Side-chain chemistry at the interface of a minibinder and RecR

One face of RecR, a bacterial recombination protein, asks a binder to solve two chemical problems at once. Its aromatic and aliphatic side chains favor burial away from water, yet they lie among charged and polar groups that are costly to bury without a partner. The candidate examined here is a helical minibinder of 76 residues. All structures and binding effects described come from computation rather than measurement.

The target sequence is: MNDLNTLTELFTQFPGIGPRQARRFVFFLLRQNEGYRTTFIRAIQNTAAHVKQCSHCLRYAQLHIKTSLCDLCADSSRVDEVLMLVEKDTDVEQMEKSGAYTGRYFVLGGTVSVTGKKSYMREKELAVFLKKYGFGLTEIILALSATPDGEYTTDYLSAKFKEDSELTGATVTVLGRGLSTGSELEYADAATLKQALKNRV

The starting binder sequence is: SDLYEALNLDLESEIILRFRVRNFINVKRRLAAQGPPDAAEQFEKIYDKAIEVVREELPPISEEGFEAIREYVYSN

The predicted pose of the binder on its target:
């Protein structure tokens, strides 16, 4: 009986989803009619076909028409000189929802672990981005989680940027400590994000 | 006319170039405002290095086109 287990395993790979909850998702799908399951499958396929990684900030988005850029990177009204580094796409969404930030983003896609286990941080892609745009930056905001991995990644990136001669015009700041220890940016409400930006050092 | 109209780039290349040109102008103005005696030399070093990255990133632009870009940046 491998189909039931295969689908369960796929859901278990979801962040925060264990085997028990994954199994519940599988049986939920089975209880739906064929039309629902067809819609679900088509939605997955269409999302993957139409939502692409922005060639500039690496967030997944519907790209600006006839370009490889997301709407934020194509938006000329944003502040070019300030770059916010975030761990994941949902951090960008929450920060944008807050209305607190008008600069540019780069999505790291992961962190560097305190245990030395390497995560999926897009360090090579970040280096390429900074080679192109770093000379124009006045500030780099490190907006990572208040978790051990987030704090380690913050220290790691701060040290790396200190050594980079193309970034000598940029101040490196860390989003304010108003975020709860162990919290993720995407769960902070707008008032908390506004205060964290205001208190960044 | 508009620099970008004369260059006749595709949409993405124009968006990228506009962003890069804004960065050049902002850095030039920031150095001038800070007032170091060698602000112009500092900007020239930054520009000469960074414009080569633009040359590598975008579809071929003629040398006349790069001269027009330089003139636009230095005049703003």
């Amino acid at each position: 009986m491998n189909d039931l287990n295969t689908l369960t395993e796929l859901f278990t790979q979801f962040p925060g989803i264990g085997p028990r909850q994954a199994r519940r998702f599988v049986f939920f799908l089975l209880r739906q009619n064929e039309g629902y399951r067809t819609t679900f499958i088509r939605a997955i396929q269409n999302t993957a076909a139409h939502v692409k990684q922005c060639s500039h900030c690496l967030r997944y988005a519907q790209l600006h028409i006839k370009t490889s850029l997301c709407d934020l990177c194509a938006d000329s009204s944003r502040v070019d000189e300030v770059l916010m580094l975030v761990e994941k796409d949902t951090d960008v969404e929450q920060m944008e929802k807050s209305g607190a930030y008008t600069g540019r983003y780069f999505v790291l896609g992961g962190t560097v672990s305190v245990t030395g286990k390497k995560s999926y941080m897009r360090e090579k892609e970040l280096a390429v981005f900074l080679k192109k745009y770093g000379f124009g930056l006045t500030e780099i905001i490190l907006a990572l989680s208040a978790t051990p991995d987030g704090e380690y990644t913050t220290d790691y990136l701060s040290a790396k940027f200190k050594e980079d001669s193309e970034l000598t015009g940029a101040t490196v700041t860390v989003l304010g400590r108003g975020l709860s220890t162990g919290s993720e940016l995407e769960y902070a409400d707008a008032a908390t994000l506004k205060q964290a930006l205001k208190n960044r050092v | 006319s508009d620099l970008y109209e004369a260059l006749n780039l595709d949409l993405e290349s124009e968006i990228i170039l506009r962003f890069r040109v804004r960065n050049f102008i902002n850095v030039k103005r920031r150095l001038a405002a800070q007032g170091p005696p060698d602000a112009a030399e500092q900007f020239e070093k930054i520009y000469d290095k960074a414009i080569e990255v633009v040359r590598e990133e975008l579809p071929p632009i003629s040398e006349e086109g790069f001269e027009a870009i330089r003139e636009y940046v230095y005049s703003n």

The binder's second helix runs from the target loop containing T67, S68 and L69, past target D80 and E81, to target F135 and T138. Its third helix meets target K132, F135 and E166. Each mutant is made from, and compared with, the best design so far, called the working design. Mutations always refer to the binder.

I16L, compared with the starting design, is predicted to preserve affinity for the target. Isoleucine at this second-helix position only grazes target Y133, whereas leucine rests against target L69, and binder N23 gains a contact with target G136. The similarly sized hydrophobic side chains seem to serve about equally well, and I16 stays.

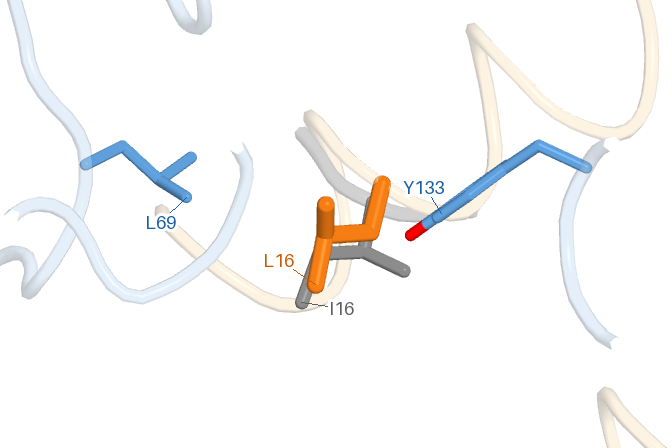
I16L beside target L69 and Y133, with the old side chain in gray, the new one in orange and target residues in blue. Throughout, dashed lines are the polar contacts of just the one model drawn; only those that persist from model to model count as bonds in the text.

With L11E, the modelled binder appears to hold the target about as tightly as before. Leucine, early in the second helix, lies against target T67, while glutamate instead forms a hydrogen bond to target H64. The polar interaction may roughly repay the lost packing, and the mutation is not adopted.

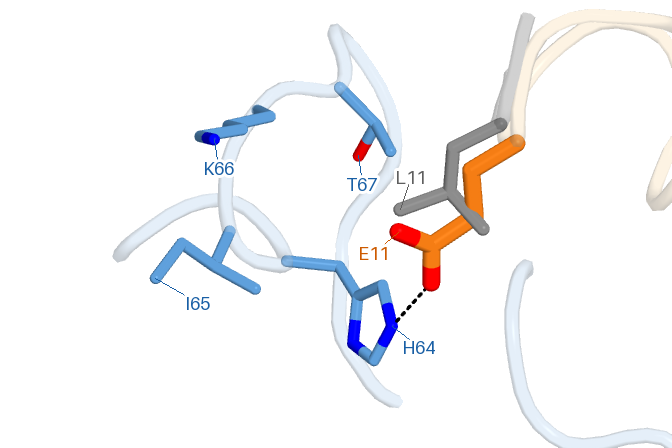
L11E beside target H64, I65, K66 and T67.

Predicted engagement of the target by the F24Y/K49R mutant wanes sharply. In the working design, F24 on the second helix touches target F135, and K49 on the third forms a salt bridge with target E166. The mutant cannot be placed reliably on RecR. Tyrosine's hydroxyl may be awkward in a nonpolar contact, but its effect cannot be separated from that of the larger arginine. Neither mutation is kept.

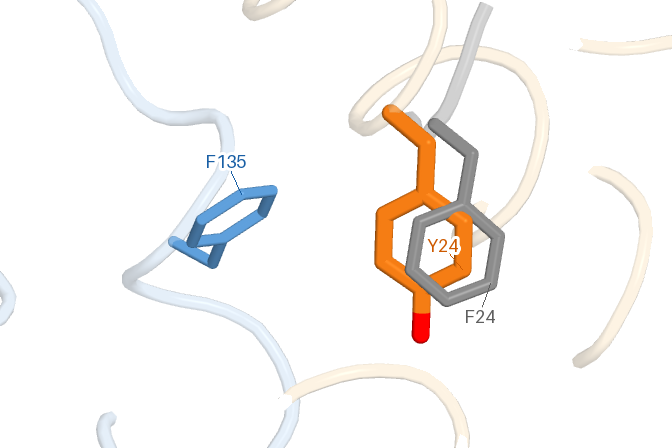
The F24Y mutation with target F135.

V27S, relative to the working design, is predicted to reduce affinity greatly. Valine on the second helix sits against target F135, and with serine no dependable bound arrangement emerges. A smaller, polar side chain probably covers the aromatic ring poorly, so valine remains.

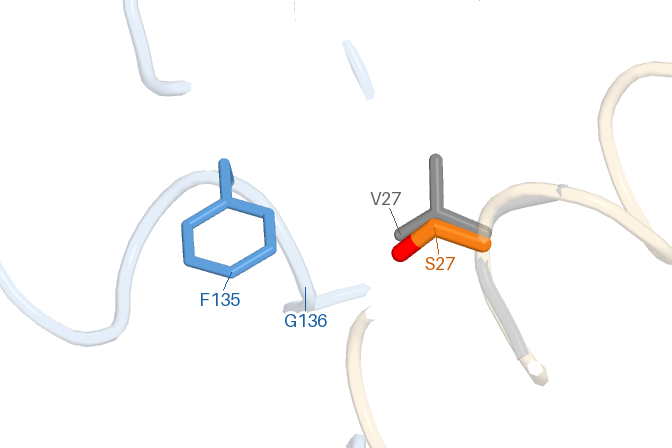
V27S, overlaid on the earlier pose, near target F135 and G136.

With R20V and R30I together, the binder is expected to bind far less tightly. Both arginines belong to the second helix, where R20 lies along target K132 and Y133 and R30 meets target T138. The mutant yields no trustworthy complex and is discarded. Each replacement removes length and positive charge, and either could be responsible.

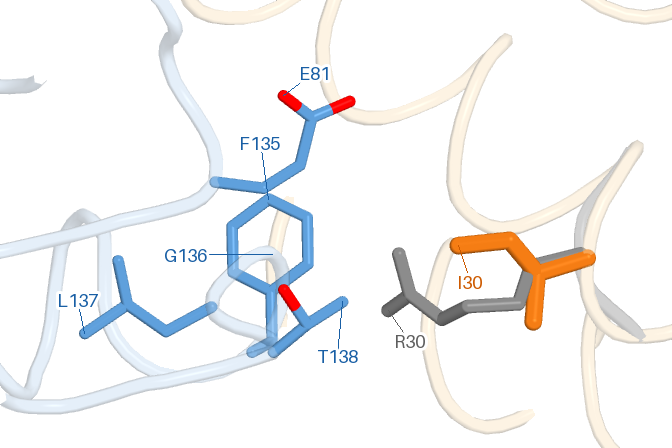
R30I, overlaid on the earlier pose, near target E81, F135 and T138.

Computed engagement of the target weakens in the E57K mutant. Glutamate on the third helix forms a salt bridge with target K132, whereas lysine merely brushes target K131, and repulsion from these lysines is a plausible cause. The interface also shifts elsewhere. Binder E12 pairs with target K132, giving up its contact with target T67 and its hydrogen bonds to target S68, while binder L11 and I15 pick up target K66 and T67, respectively. The working design is unchanged.

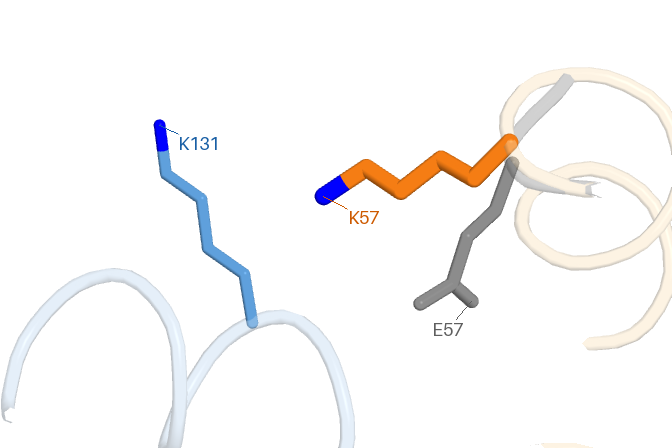
E57K near target K131, with the old binder overlaid on the new pose.

R30A is predicted to lower affinity far below that of the working design. Alanine is too short to reproduce arginine's contact with target T138, and the mutant has no well-defined placement. Although rejected, this single mutation shows that a change at position 30 alone can undo the modelled complex, perhaps because arginine's reach secures this end of the interface.

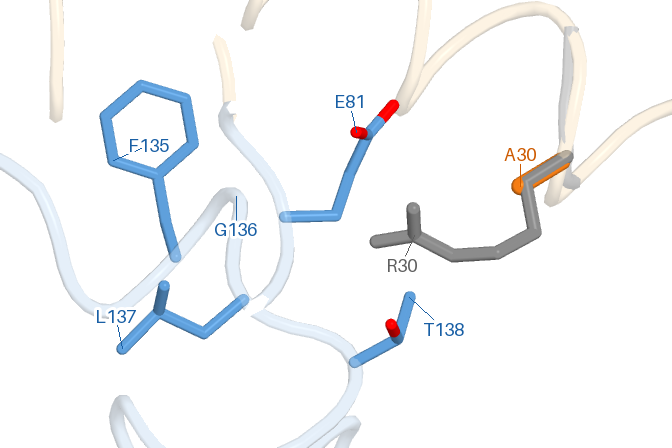
R30A, overlaid on the earlier pose, near target E81, F135 and T138.

With E57D, the binder appears in the model to bind more tightly. Like glutamate, aspartate rests against target K132 and forms a salt bridge with it, so the contacts do not explain the gain. A shorter side chain may give up less freedom on pairing. D57 enters the working design.

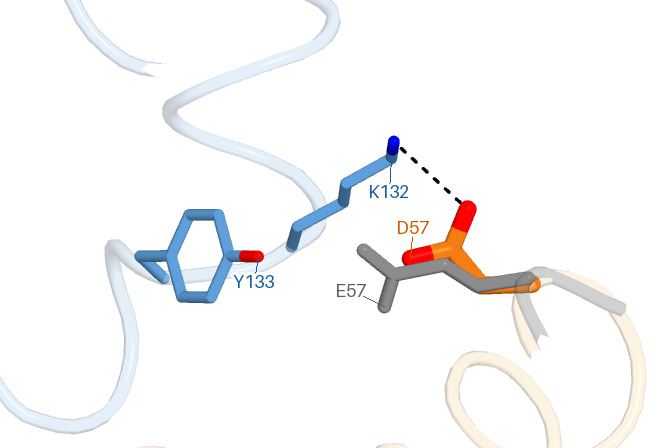
E57D beside target K132 and Y133.

Engagement by the I15R mutant is predicted to fall steeply. Isoleucine on the second helix nestles against target L69 and A74, whereas the arginine mutant finds no convincing position on the target. These nonpolar side chains presumably offer little compensation for stripping water from a charged group. I15 is retained.

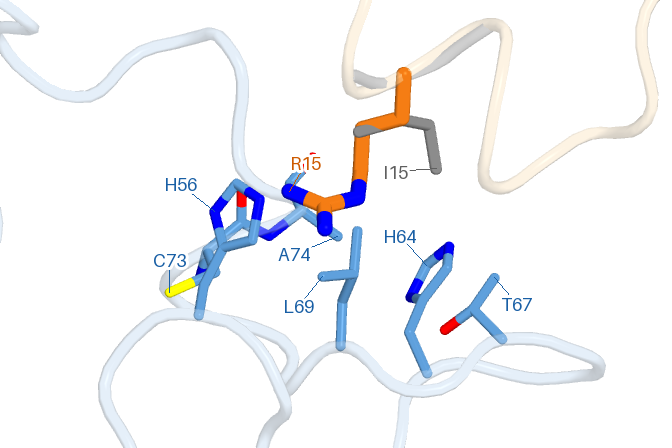
I15R, overlaid on the earlier pose, among target H56, T67, L69 and A74.

F19K with R22H, compared with the working design, is predicted to reduce affinity severely. Midway along the second helix, F19 contacts target H56, D80 and Y133, while R22 touches target S76 and forms a salt bridge with target D80, close to the like charge of target R104. No reliable complex is obtained, and the pair is dropped. Losing an aromatic surface and an arginine together may be too costly, but their shares are unresolved.

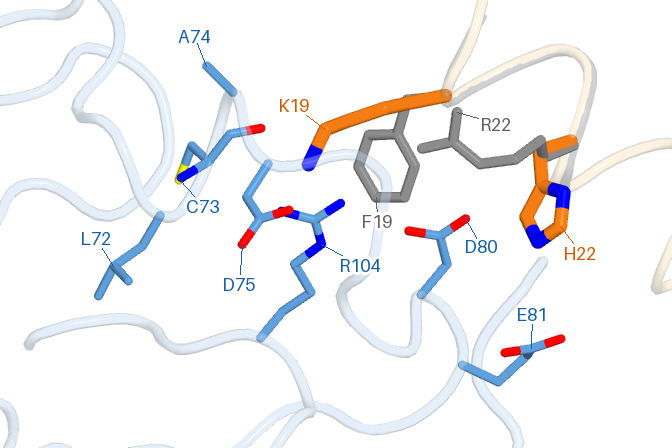
F19K and R22H, overlaid on the earlier pose, near target A74, D80, E81 and R104.

With A50F, the binder is computed to bind much less tightly. Alanine on the third helix touches target F135, and so does phenylalanine, leaving the loss unexplained by contact partners alone. Since binder F24 and V27 already gather around that ring, added bulk may crowd the junction between the helices. Alanine stays.

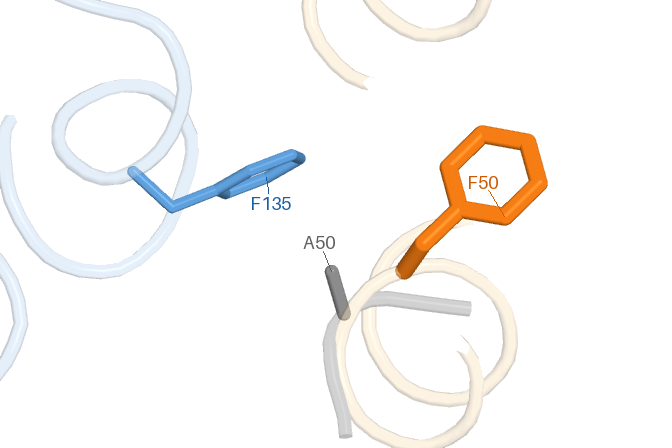
A50F beside target F135.

Predicted engagement by the R20Y/N23I mutant intensifies. On the second helix, R20 contacts target K132 and Y133 and hydrogen-bonds to the backbone of the former, whereas tyrosine keeps only the Y133 contact. Binder N23 touches target F135 and G136, and isoleucine keeps F135. More hydrophobic surface against the target's aromatic rings may outweigh the lost interactions, although neither mutation can be credited alone. Both are carried forward.

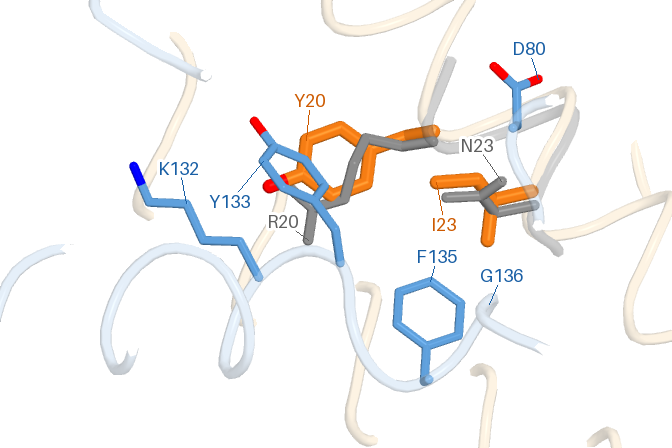
R20Y and N23I among target D80, K132, Y133, F135 and G136.

R30H, set against this updated working design, is predicted to cause a large loss of affinity. Arginine still reaches target T138, but with histidine the bound arrangement becomes uncertain. Like alanine and isoleucine, histidine lacks arginine's length and dependable positive charge, and either property could matter. R30 is kept.

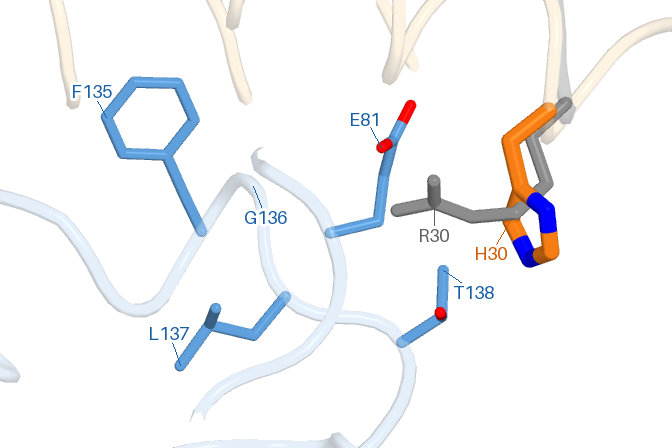
R30H near target E81, F135, G136, L137 and T138.

With E12D, the modelled binder appears to bind less tightly. Glutamate on the second helix lies across target T67, S68 and L69 and hydrogen-bonds to the backbone and side chain of target S68. Aspartate preserves this hydrogen bonding but packs only against target T67. Glutamate's extra methylene probably lets it fit the loop more fully, and E12 remains.

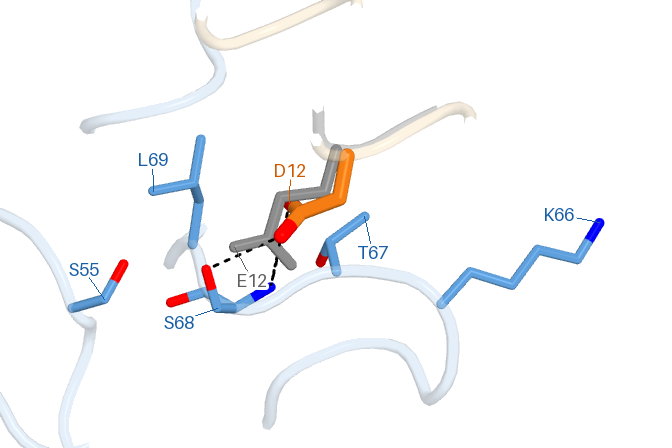
E12D beside target S55, K66, T67, S68 and L69.

Engagement of the target by the F19R mutant strengthens in the prediction. Phenylalanine contacts target H56, D80 and Y133. Arginine keeps the Y133 contact, forms a salt bridge with D80 and lies against target R104 despite their like charges. Elsewhere, binder I16, Y20 and I23 gain contacts with target H56, K132 and D80, respectively. Arginine's flat guanidinium group may combine packing with charge pairing in a way that lysine cannot, although the earlier F19K mutant also carried R22H and had a different background. R19 joins the working design.

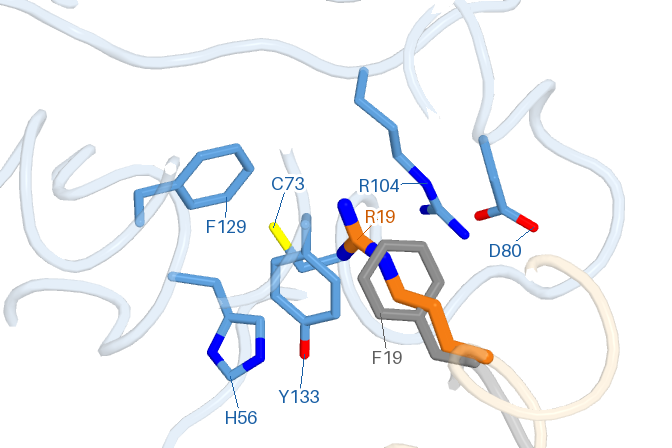
F19R among target H56, D80, R104 and Y133.

R22H with D57W, compared with the working design, is predicted to leave affinity about the same. Histidine replaces arginine's salt bridge to target D80 with a hydrogen bond, losing the target S76 contact but also the like-charge approach to target R104. Tryptophan trades aspartate's salt bridge to target K132 for packing across target H56, K132 and Y133. Binder E12 and R19 gain packing against target L69 and D80, respectively, and binder Y20 exchanges packing against target K132 for a hydrogen bond to its backbone. The mutations may each be neutral or may offset one another, and neither is adopted.

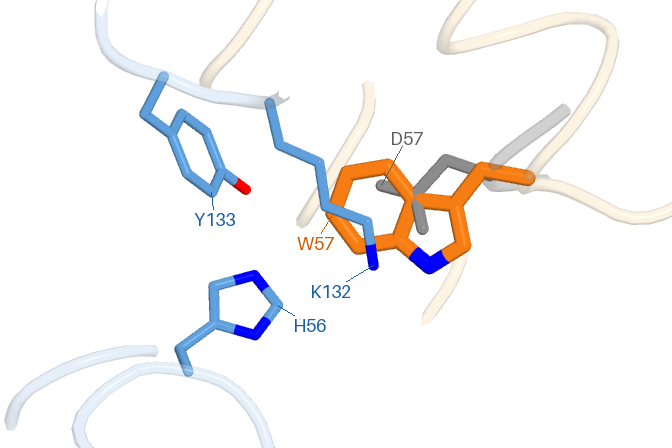
The D57W mutation with target H56, K132 and Y133.

With K49L, the binder is expected to bind about as tightly as before. Lysine on the third helix pairs with target E166, whereas leucine makes no persistent contact with RecR. That salt bridge evidently adds little net benefit, as is common for ion pairs exposed to water. The working design keeps K49.

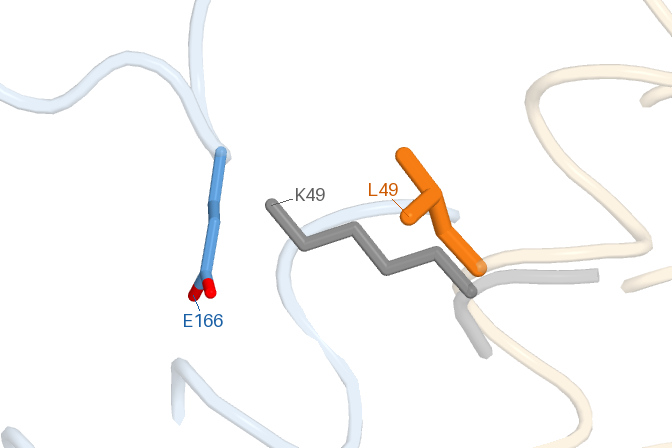
K49L near target E166.

The best design overall carries F19R, R20Y, N23I and E57D. It is predicted to bind far better than the starting design, and its interface is modelled with confidence.

Its sequence is: SDLYEALNLDLESEIILRRYVRIFINVKRRLAAQGPPDAAEQFEKIYDKAIEVVREDLPPISEEGFEAIREYVYSN

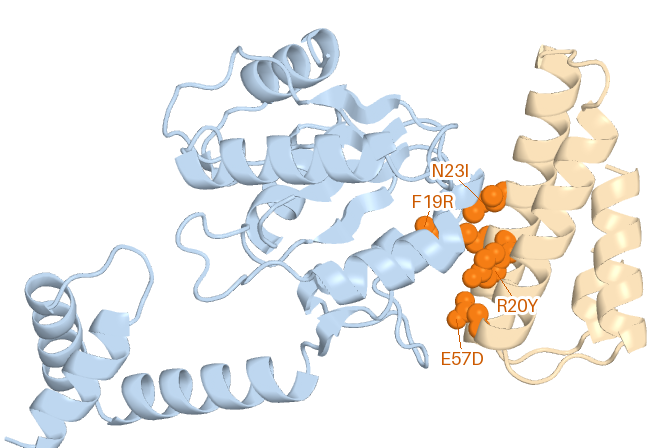
The final complex, with RecR in pale blue, the binder in pale orange and side chains that differ from the start as orange spheres.

Taken together, the predictions favor a closely fitted hydrophobic surround for target F135, supplied by binder Y20, I23, F24, V27 and A50, with Y20 and I23 also covering target Y133. Position 27 appears to need a nonpolar side chain and position 50 a small one, while the support for Y20, I23 and F24 comes only from paired mutations. At one end of the interface, the predictions favor arginine at binder position 30 against target T138. At the other, they favor hydrophobic I15 against target L69 and A74, and the full length of E12 at target S68.

Charge is favored in particular places: arginine at binder position 19 beside target D80, and aspartate at position 57 beside target K132, although tryptophan there is tolerated together with R22H. Binder positions 11, 16 and 49 accept the alternatives tried. The changes that the predictions discourage are shortening E12 or R30, placing charge at position 15 or a small polar group at 27, adding bulk at 50, and facing the target's lysines with another lysine at 57.